# Side-chain requirements for an antibody against a putative bacterial transcriptional regulator

A surface where helices give way to loops poses a mixed chemical problem. At this site on a putative bacterial transcriptional regulator, leucines and a tyrosine lie among aspartates, an arginine and exposed backbone, so a binder must cover nonpolar patches without stranding the polar groups beside them. All structures and binding effects described here come from prediction, and none from experiment.

Target sequence: MSHLSYKKLWKRLIDLDLTKTQLREGAGISTSTMSRLKVGSNVNTEVIVKICDYLSCRVEDICELEKSE

Starting antibody Fv: VH: EVQLVESGGGVVQPGRSLRLSCAASGFTFSDHWMHWVRQAPGKGLEWVAVIGADGSMKYYADSVKGRFTISRDNSKSTLYLQMNNLRAEDTAVYYCARRLQYYGGLYWRANVHLDYWGQGTLVTVSS VL: QSVLTQPPSVSAAPGQKVTISCSGSSSNIGVKAVSWYQQLPGTAPKLLIYDNSERPSGIPDRFSGSKSGTSATLGITGLQTGDEADYYCGTWELKLNAYVFGGGTKLTVL

Modelled complex:
């Protein structure tokens, strides 16, 4: 089964020299939601919209489908 | 026909508080993110704060964090700035500004453009 | 010192052209759209350019904007004495979660 990977999001933060705390505060998402993103758990699609608006990027710039083990 | 009218400015002593209001008309206030921008006499523009359309998201300049609170009452089409523990460096004309809402560009909601400004209200903080 | 750097002043004769630069970084101009604001003497600022290069209704096409990399440029052609004003660039800064203005540029029409 496939899952969403947020590896692209973390790389983009590194490229922009942004911390996860700056992303969380700037995009207006909760600490619990941030924890879910870190481990690749499901999040509301609104969270993806908030992140893309904050970073001025497309959905495919922050996530992709990946095969589960 | 868009109008933004600030009020509540005046002369106050350091350490005191003041509450600014901005009355909005000519547009659907509850659709727009709203900003405060100030300008010290003879100086440039300094952004102060923003509040989201539903009031849930707020951001502040570092120079005012912990002292100023932005708020809004969508039923009265009014924006507010509560300014506590005022300092001499807070002396400025305070402008209310509306964030542009437009169609076009991929990330239009995230980009900030201040399309209408009020006339400003002067706050003077002096002994 | 501003996050966004503008020249403090520019000048030119009526009918001439000027450009005003705005220099930023990858966490502001490099990733966010730029606005330009005109402030005529004794008045509130007015939006002149948005989304890097778009003009609001009522702004003549002799005002233009562009962005390249981490820099933005305001162009004004056919200068008129009524263009004497302060001009500010503005954009969002991701690292601060704040809107930032340049220091402003005073335009004098000689």
């Amino acid at each position: 089964m496939s899952h969403l990977s947020y590896k692209k999001l973390w790389k983009r933060l590194i490229d922009l020299d942004l911390t996860k705390t700056q992303l969380r505060e700037g995009a207006g998402i909760s600490t619990s939601t941030m924890s879910r993103l870190k481990v690749g758990s499901n999040v509301n699609t609104e969270v993806i919209v908030k992140i893309c608006d904050y970073l001025s990027c497309r959905v495919e710039d922050i996530c992709e489908l990946e095969k589960s083990e | 026909e868009v109008q933004l009218v600030e009020s509540g400015g005046g002369v106050v002593q350091p350490g005191r508080s003041l509450r600014l209001s901005c009355a909005a008309s000519g547009f659907t206030f509850s659709d727009h993110w709203m900003h405060w921008v100030r300008q010290a006499p003879g100086k440039g523009l300094e952004w102060v704060a923003v509040i989201g359309a539903d009031g849930s998201m707020k951001y502040y300049a570092d120079s005012v964090k912990g002292r100023f609170t932005i708020s809004r009452d969508n039923s009265k089409s009014t924006l507010y700035l509560q300014m506590n523990n005022l300092r001499a460096e807070d002396t400025a004309v305070y402008y209310c500004a509306r964030r542009l809402q437009y169609y076009g560009g991929l990330y239009w909601r995230a980009n900030v453009h201040l399309d209408y400004w009020g006339q400003g209200t002067l706050v003077t903080v002096s002994s | 010192q501003s996050v966004l750097t503008q020249p403090p002043s520019v000048s030119a004769a009526p009918g001439q052209k000027v450009t005003i630069s705005c220099s930023g970084s990858s966490s502001n101009i490099g990733v966010k759209a730029v606005s330009w604001y005109q402030q005529l003497p004794g008045t509130a600022p007015k939006l002149l350019i948005y989304d890097n290069s778009e003009r609001p209704s009522g702004i003549p096409d002799r005002f233009s904007g562009s962005k390249s990399g981490t820099s933005a440029t305001l162009g004004i052609t056919g200068l008129q004495t009524g263009d004497e004003a302060d001009y500010y660039c503005g954009t969002w800064e991701l690292k601060l979660n704040a809107y930032v203005f340049g220091g402003g540029t005073k335009l004098t029409v000689l």

HC and LC denote the antibody's heavy and light chains, each numbered sequentially rather than by an antibody scheme.

In the starting model, HC Y107 lies along the target's S56–R58 loop and hydrogen-bonds to its backbone, flanked by HC L106 on target R58 and HC A110 on target D53. HC Y59 bonds to the backbone of target E25 and G26. LC K32 bonds to target S56 and the backbone of D53 and Y54. LC L94 rests against target L18 and Y54, with a backbone hydrogen bond to the latter, while LC K95 forms a salt bridge with target D17. This design is the current lead when the trials begin.

## Trial 1

With LC V31A + K32Y + L94Q + N97R, predicted affinity falls. No reliable pose emerges, so only the old contacts can guide interpretation. In CDR-L1, tyrosine removes the flexible amine that suits the target's backbone carbonyls at D53 and Y54. In CDR-L3, glutamine puts a polar group against target L18. LC V31 and N97 only graze the target, but no single replacement can be blamed.

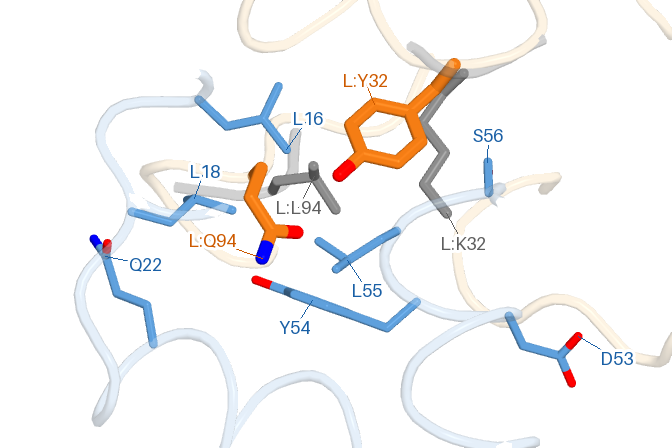
LC K32Y and L94Q laid onto the earlier pose near target L18, D53, Y54 and S56, with old side chains gray, new ones orange and target residues blue. Dashes in these pictures mark polar contacts in a single prediction; the text counts only contacts that most of the models share.

## Trial 2

HC R109K + A110S + LC L94F is predicted to be deleterious, and its placement is uncertain. The CDR-H3 replacements are conservative: one keeps a positive charge near target D53, and the other adds a hydroxyl to the alanine touching it. Phenylalanine stays nonpolar but needs more room beside target L18 and Y54.

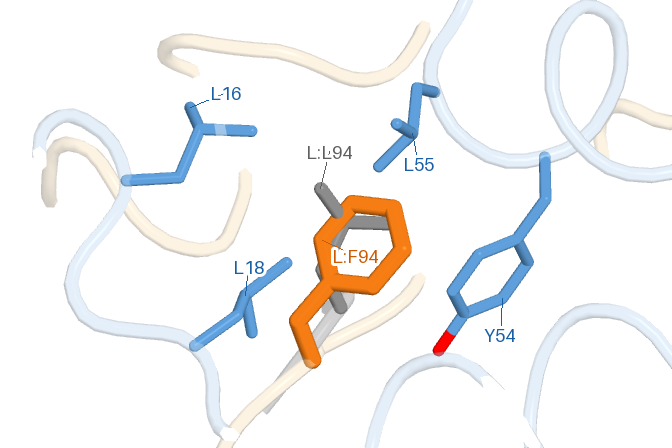
LC L94F with target L16, L18, Y54 and L55.

## Trial 3

LC L94F alone is also predicted to bind worse, again without a dependable pose. This replacement is therefore sufficient for a loss. Hydrophobicity is apparently not enough here: a flat ring may fit poorly where branched leucine nestles against target L18 and Y54.

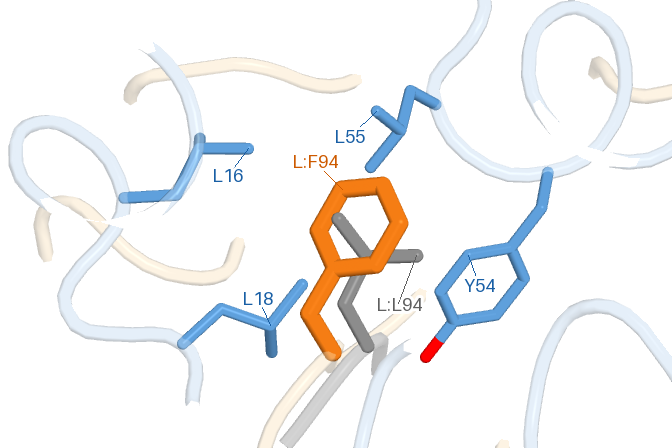
The single replacement LC L94F beside target L18 and Y54.

## Trial 4

The modelled interaction gets weaker with HC Y59I + LC L94I + N97H, and the complex is poorly defined. Isoleucine in CDR-H2 cannot reproduce the tyrosine's hydrogen bonds to the backbone of target E25 and G26. At LC 94 it keeps leucine's volume but branches closer to the main chain, while histidine enlarges a marginal contact at LC 97. Their effects cannot be separated.

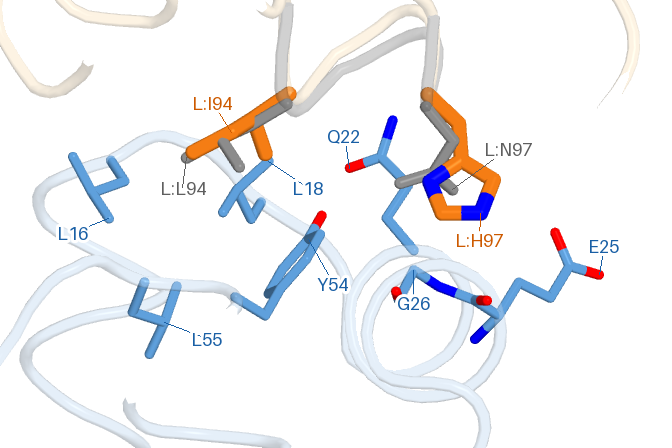
LC L94I and N97H on the earlier pose, near target L18, Q22, G26 and Y54.

## Trial 5

HC M57T + Y107L + LC L94Q is expected to reduce affinity. No convincing arrangement is found. HC M57 in CDR-H2 only brushes target G26–G28, so the likelier causes are the loss of the broad ring on target S56–R58 and the polar amide at LC 94.

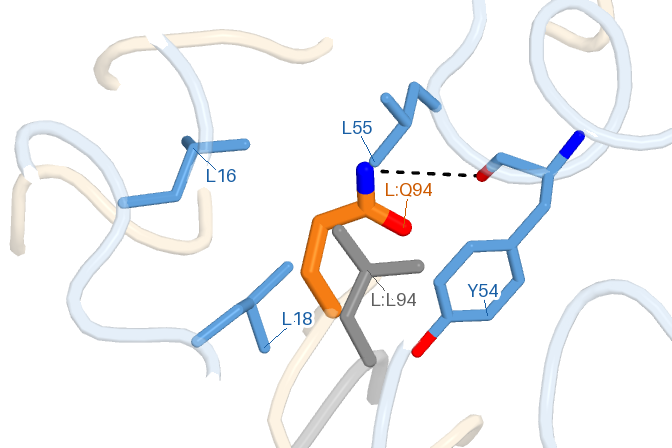
LC L94Q among target L16, L18, Y54 and L55.

## Trial 6

Predicted affinity falls for HC Y107N + LC L94Y + K95T, which has no settled binding mode. Asparagine offers little surface to the target's S56–R58 loop, tyrosine may crowd target L18, and threonine cannot keep the salt bridge to target D17. Any of these could matter. The starting design remains the current lead.

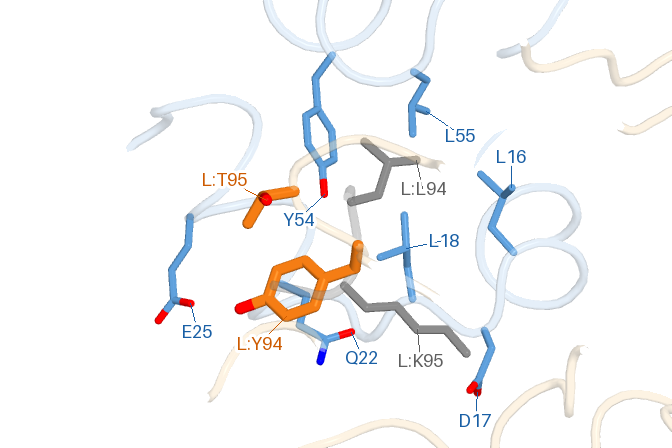
LC L94Y and K95T near target D17, L18, Q22 and Y54.

## Trial 7

HC R99E + Y103S + A110E + LC L96I is predicted to bind better and becomes the current lead. Of these CDR-H3 and CDR-L3 positions, only HC 110 had a steady contact. Its alanine lay against target D53, whereas the glutamate merely skims target S56.

The pose shifts. HC W108 now covers target D53 and makes a backbone hydrogen bond to S56, LC S26 bonds to the backbone of target L16, and HC Y59 leaves target E25 and G26. The gain plausibly comes from this reseating, though no one replacement can be credited.

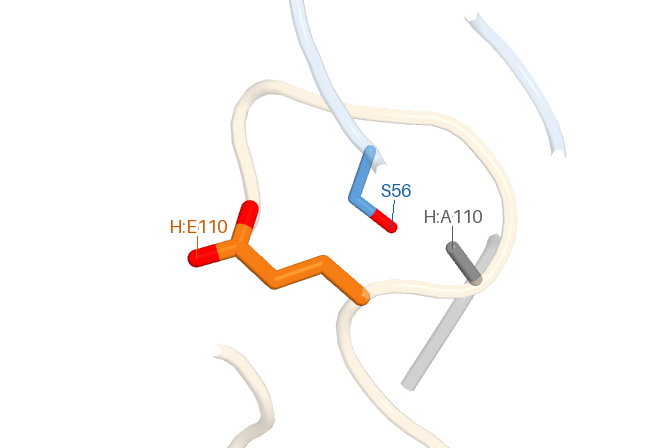
HC A110E near target S56, with the old binder laid onto the new pose.

## Trial 8

HC Y107H + LC V31I is predicted to be deleterious. The smaller histidine gives up tyrosine's packing on target S56–R58 and hardly reaches D53. Isoleucine keeps the contact with target L16 and adds L55. As the pose moves, HC Y59 returns to target G26, but HC W108 and LC S26 lose their hydrogen bonds. The new contacts apparently fail to repay these losses.

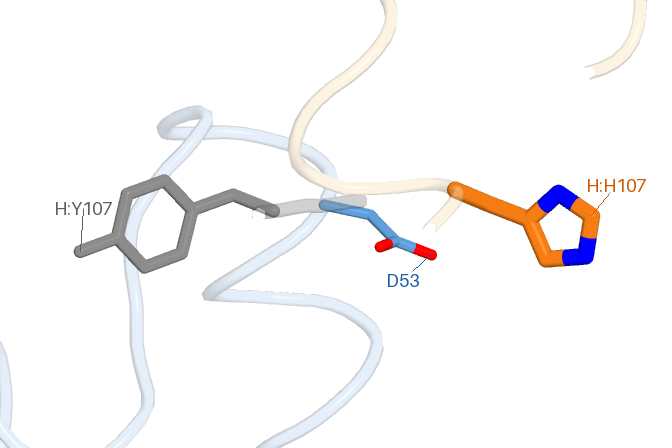
HC Y107H near target D53, with the old binder superposed on the new pose.

## Trial 9

Predicted affinity falls sharply with HC W108Y + R109E + LC S26K + L94W, and no pose can be trusted. The set shrinks the ring on target D53, reverses a neighbouring charge and lengthens the CDR-L1 residue on target L16. It also puts the largest side chain at LC 94, where phenylalanine was already unfavorable.

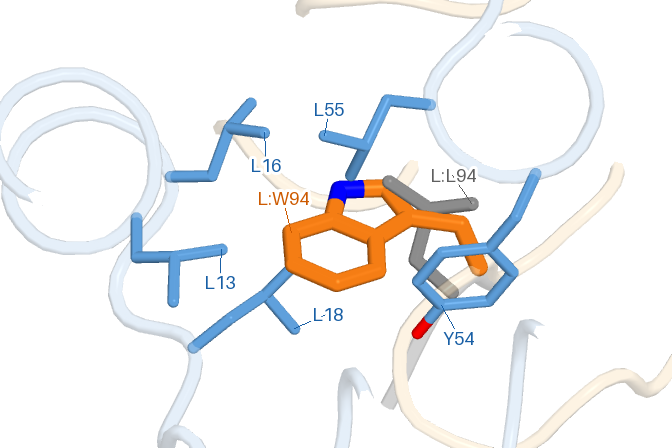
LC L94W placed on the earlier pose among target L13, L16, L18, Y54 and L55.

## Trial 10

HC H32Y + A53S + L106R is expected to enhance affinity, and all three are carried forward. They lie in CDR-H1, CDR-H2 and CDR-H3, respectively. None touches the target steadily before or after, HC L106 having already left target R58. The contacts do not explain the gain.

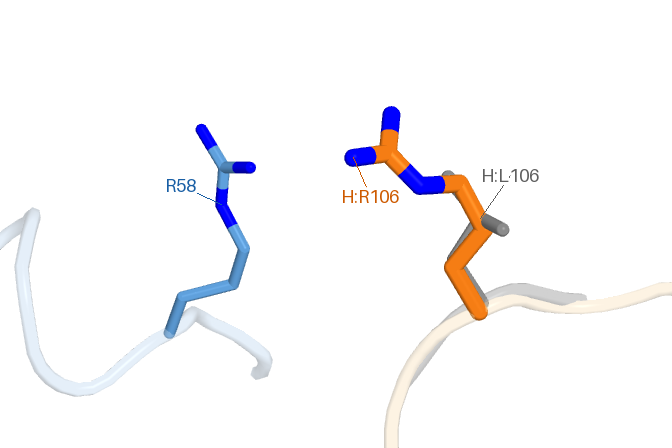
HC L106R and target R58.

## Trial 11

The modelled interaction gets much weaker with HC G105S + LC E54K, leaving the binding mode unresolved. Neither position, in CDR-H3 and CDR-L2, has a persistent target contact in the current lead. Serine restricts backbone freedom and lysine reverses a charge, so an indirect effect is possible.

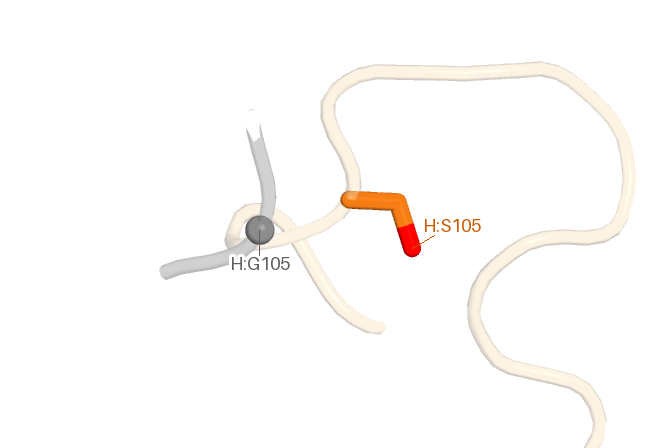
HC G105S, with no target residue close enough to draw.

## Trial 12

HC W108T is predicted to bind far worse. No credible complex is obtained. Tryptophan covers target D53 while its backbone bonds to S56. Threonine retains the same backbone groups, which suggests that the large ring is needed to seat this part of CDR-H3.

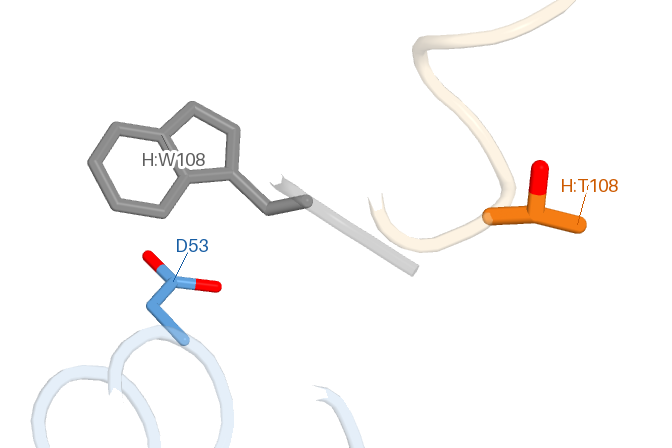
HC W108T laid onto the earlier pose at target D53.

## Trial 13

HC G105S + H113E + LC E54K is predicted to be beneficial and becomes the current lead. None of these residues has a lasting target contact, before or after. The only difference from trial 11 is HC H113E in CDR-H3, which thus reverses the outcome in this background. Its negative charge might offset the new lysine or alter the loop's shape, but the contacts give no explanation.

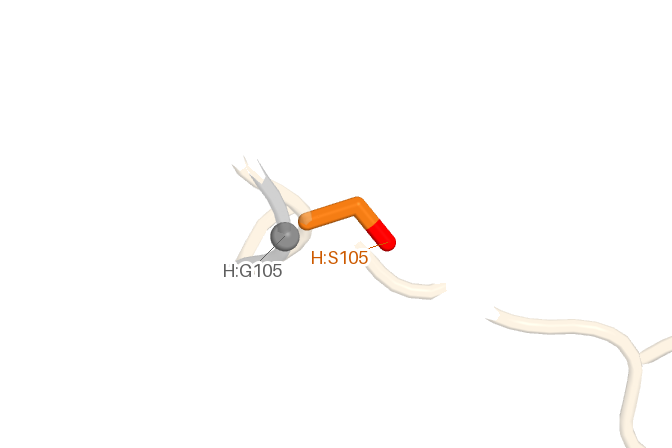
HC G105S, with no target residue within drawing distance.

## Trial 14

Predicted affinity rises with HC L100F, which is retained. Neither leucine nor phenylalanine engages the target steadily, and the only change at the interface is that LC K95 stops packing against target L18. The ring may support CDR-H3 from within the antibody, although this is conjecture.

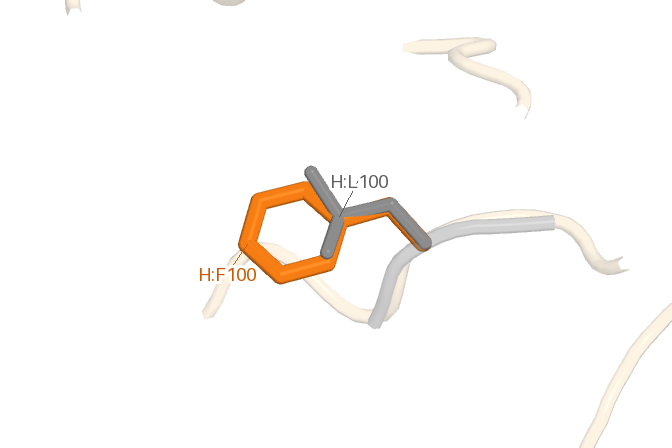
HC L100F, with no target residue near enough to show.

## Trial 15

HC W108R is expected to reduce affinity greatly. Arginine forms a salt bridge with target D53 in place of tryptophan's packing and backbone hydrogen bond. HC E110, LC K32 and LC K95 gain contacts, but LC S26 stops packing on target L16 and LC N97 loses its bond to the backbone of target G26. Together with trial 12, this suggests that the position needs a broad, rigid side chain more than a complementary charge.

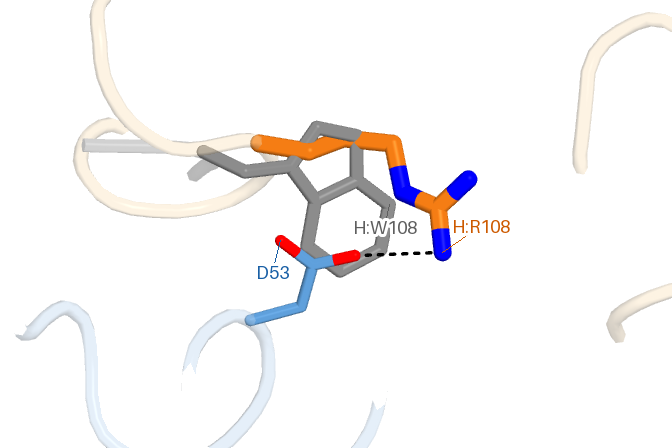
HC W108R beside target D53.

## Trial 16

The modelled interaction gets stronger with LC S26R + N97T, and the pair joins the current lead. Serine touched target L16 and bonded to its backbone. Arginine keeps that packing, bonds instead to the backbone of target I14, and reaches D17 to form a salt bridge. Its long, positive side chain suits a helix end with free carbonyls and a nearby acid.

Threonine rests on target G26, giving up asparagine's hydrogen bond there and its packing on target Y54. Arginine is the more plausible source of the gain, but it is not tested alone.

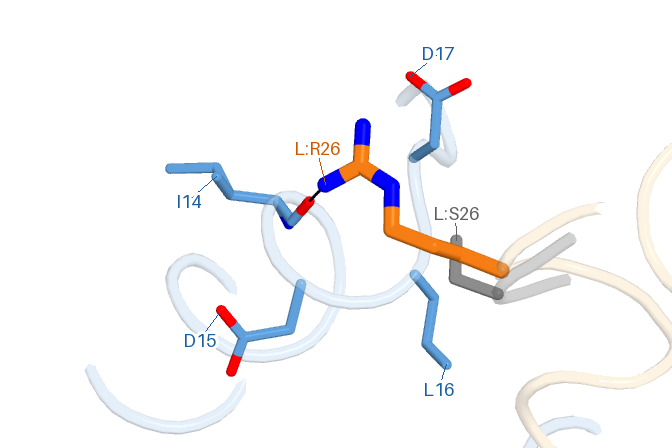
LC S26R with target I14, D15, L16 and D17.

## Trial 17

HC Y107A + LC L94V is predicted to be strongly deleterious, with no well-defined pose. Alanine removes the ring from target S56–R58, and valine shortens the reach toward target L18 and Y54. Both probably leave gaps in the packing.

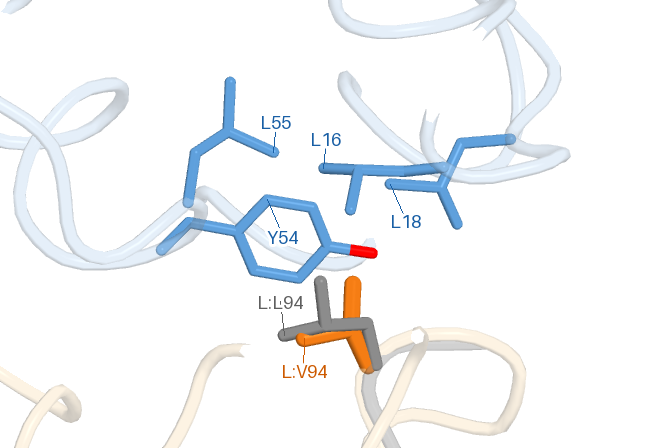
LC L94V near target L16, L18, Y54 and L55.

## Trial 18

With HC R109Y + LC K32D + L94E, predicted affinity falls steeply and the placement becomes unreliable. HC R109 only grazes target S56. Aspartate replaces the lysine that bonds to that serine, and glutamate brings charge to the nonpolar patch at target L18. Both acids may also be repelled by the target's nearby aspartates and carbonyls.

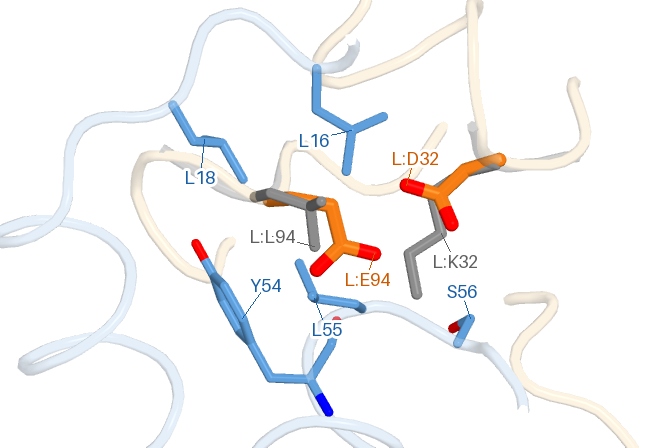
LC L94E and K32D on the earlier pose, near target L18, Y54 and S56.

## The resulting design

The best design is the one from trial 16, which accumulates the replacements of trials 7, 10, 13, 14 and 16. It is predicted to bind far better than the start, with a confidently modelled interface.

Final sequence: VH: EVQLVESGGGVVQPGRSLRLSCAASGFTFSDYWMHWVRQAPGKGLEWVAVIGSDGSMKYYADSVKGRFTISRDNSKSTLYLQMNNLRAEDTAVYYCAREFQYSGSRYWRENVELDYWGQGTLVTVSS VL: QSVLTQPPSVSAAPGQKVTISCSGSRSNIGVKAVSWYQQLPGTAPKLLIYDNSKRPSGIPDRFSGSKSGTSATLGITGLQTGDEADYYCGTWELKITAYVFGGGTKLTVL

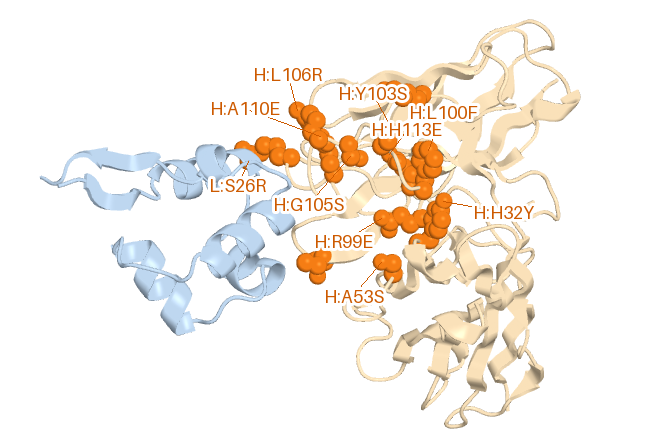
The whole final complex, with the target pale blue, the binder pale orange and side chains that differ from the start as orange spheres.

## What the predictions favor at this site

The predictions favor two large aromatics in CDR-H3, with HC Y107 along target S56–R58 and HC W108 over target D53. The evidence for tryptophan is direct, whereas tyrosine is only ever replaced in combination. At LC 94 they favor leucine against target L18 and Y54. Every variant altering it is predicted to bind worse, although only phenylalanine is tested alone.

Around this core, long basic side chains appear to suit the target, with LC R26 and K95 pairing with its D17 and LC K32 bonding to its S56. LC V31 on target L16 and LC T97 on target G26 supply compact packing at the edges. Residues without steady contacts, such as HC F100 and E113, also contribute to predicted affinity, and their value can depend on the surrounding sequence.

The predictions argue against shrinking either aromatic, reshaping or charging LC 94, removing the light chain's contacting lysines, or trading the packing of HC W108 for a salt bridge with target D53.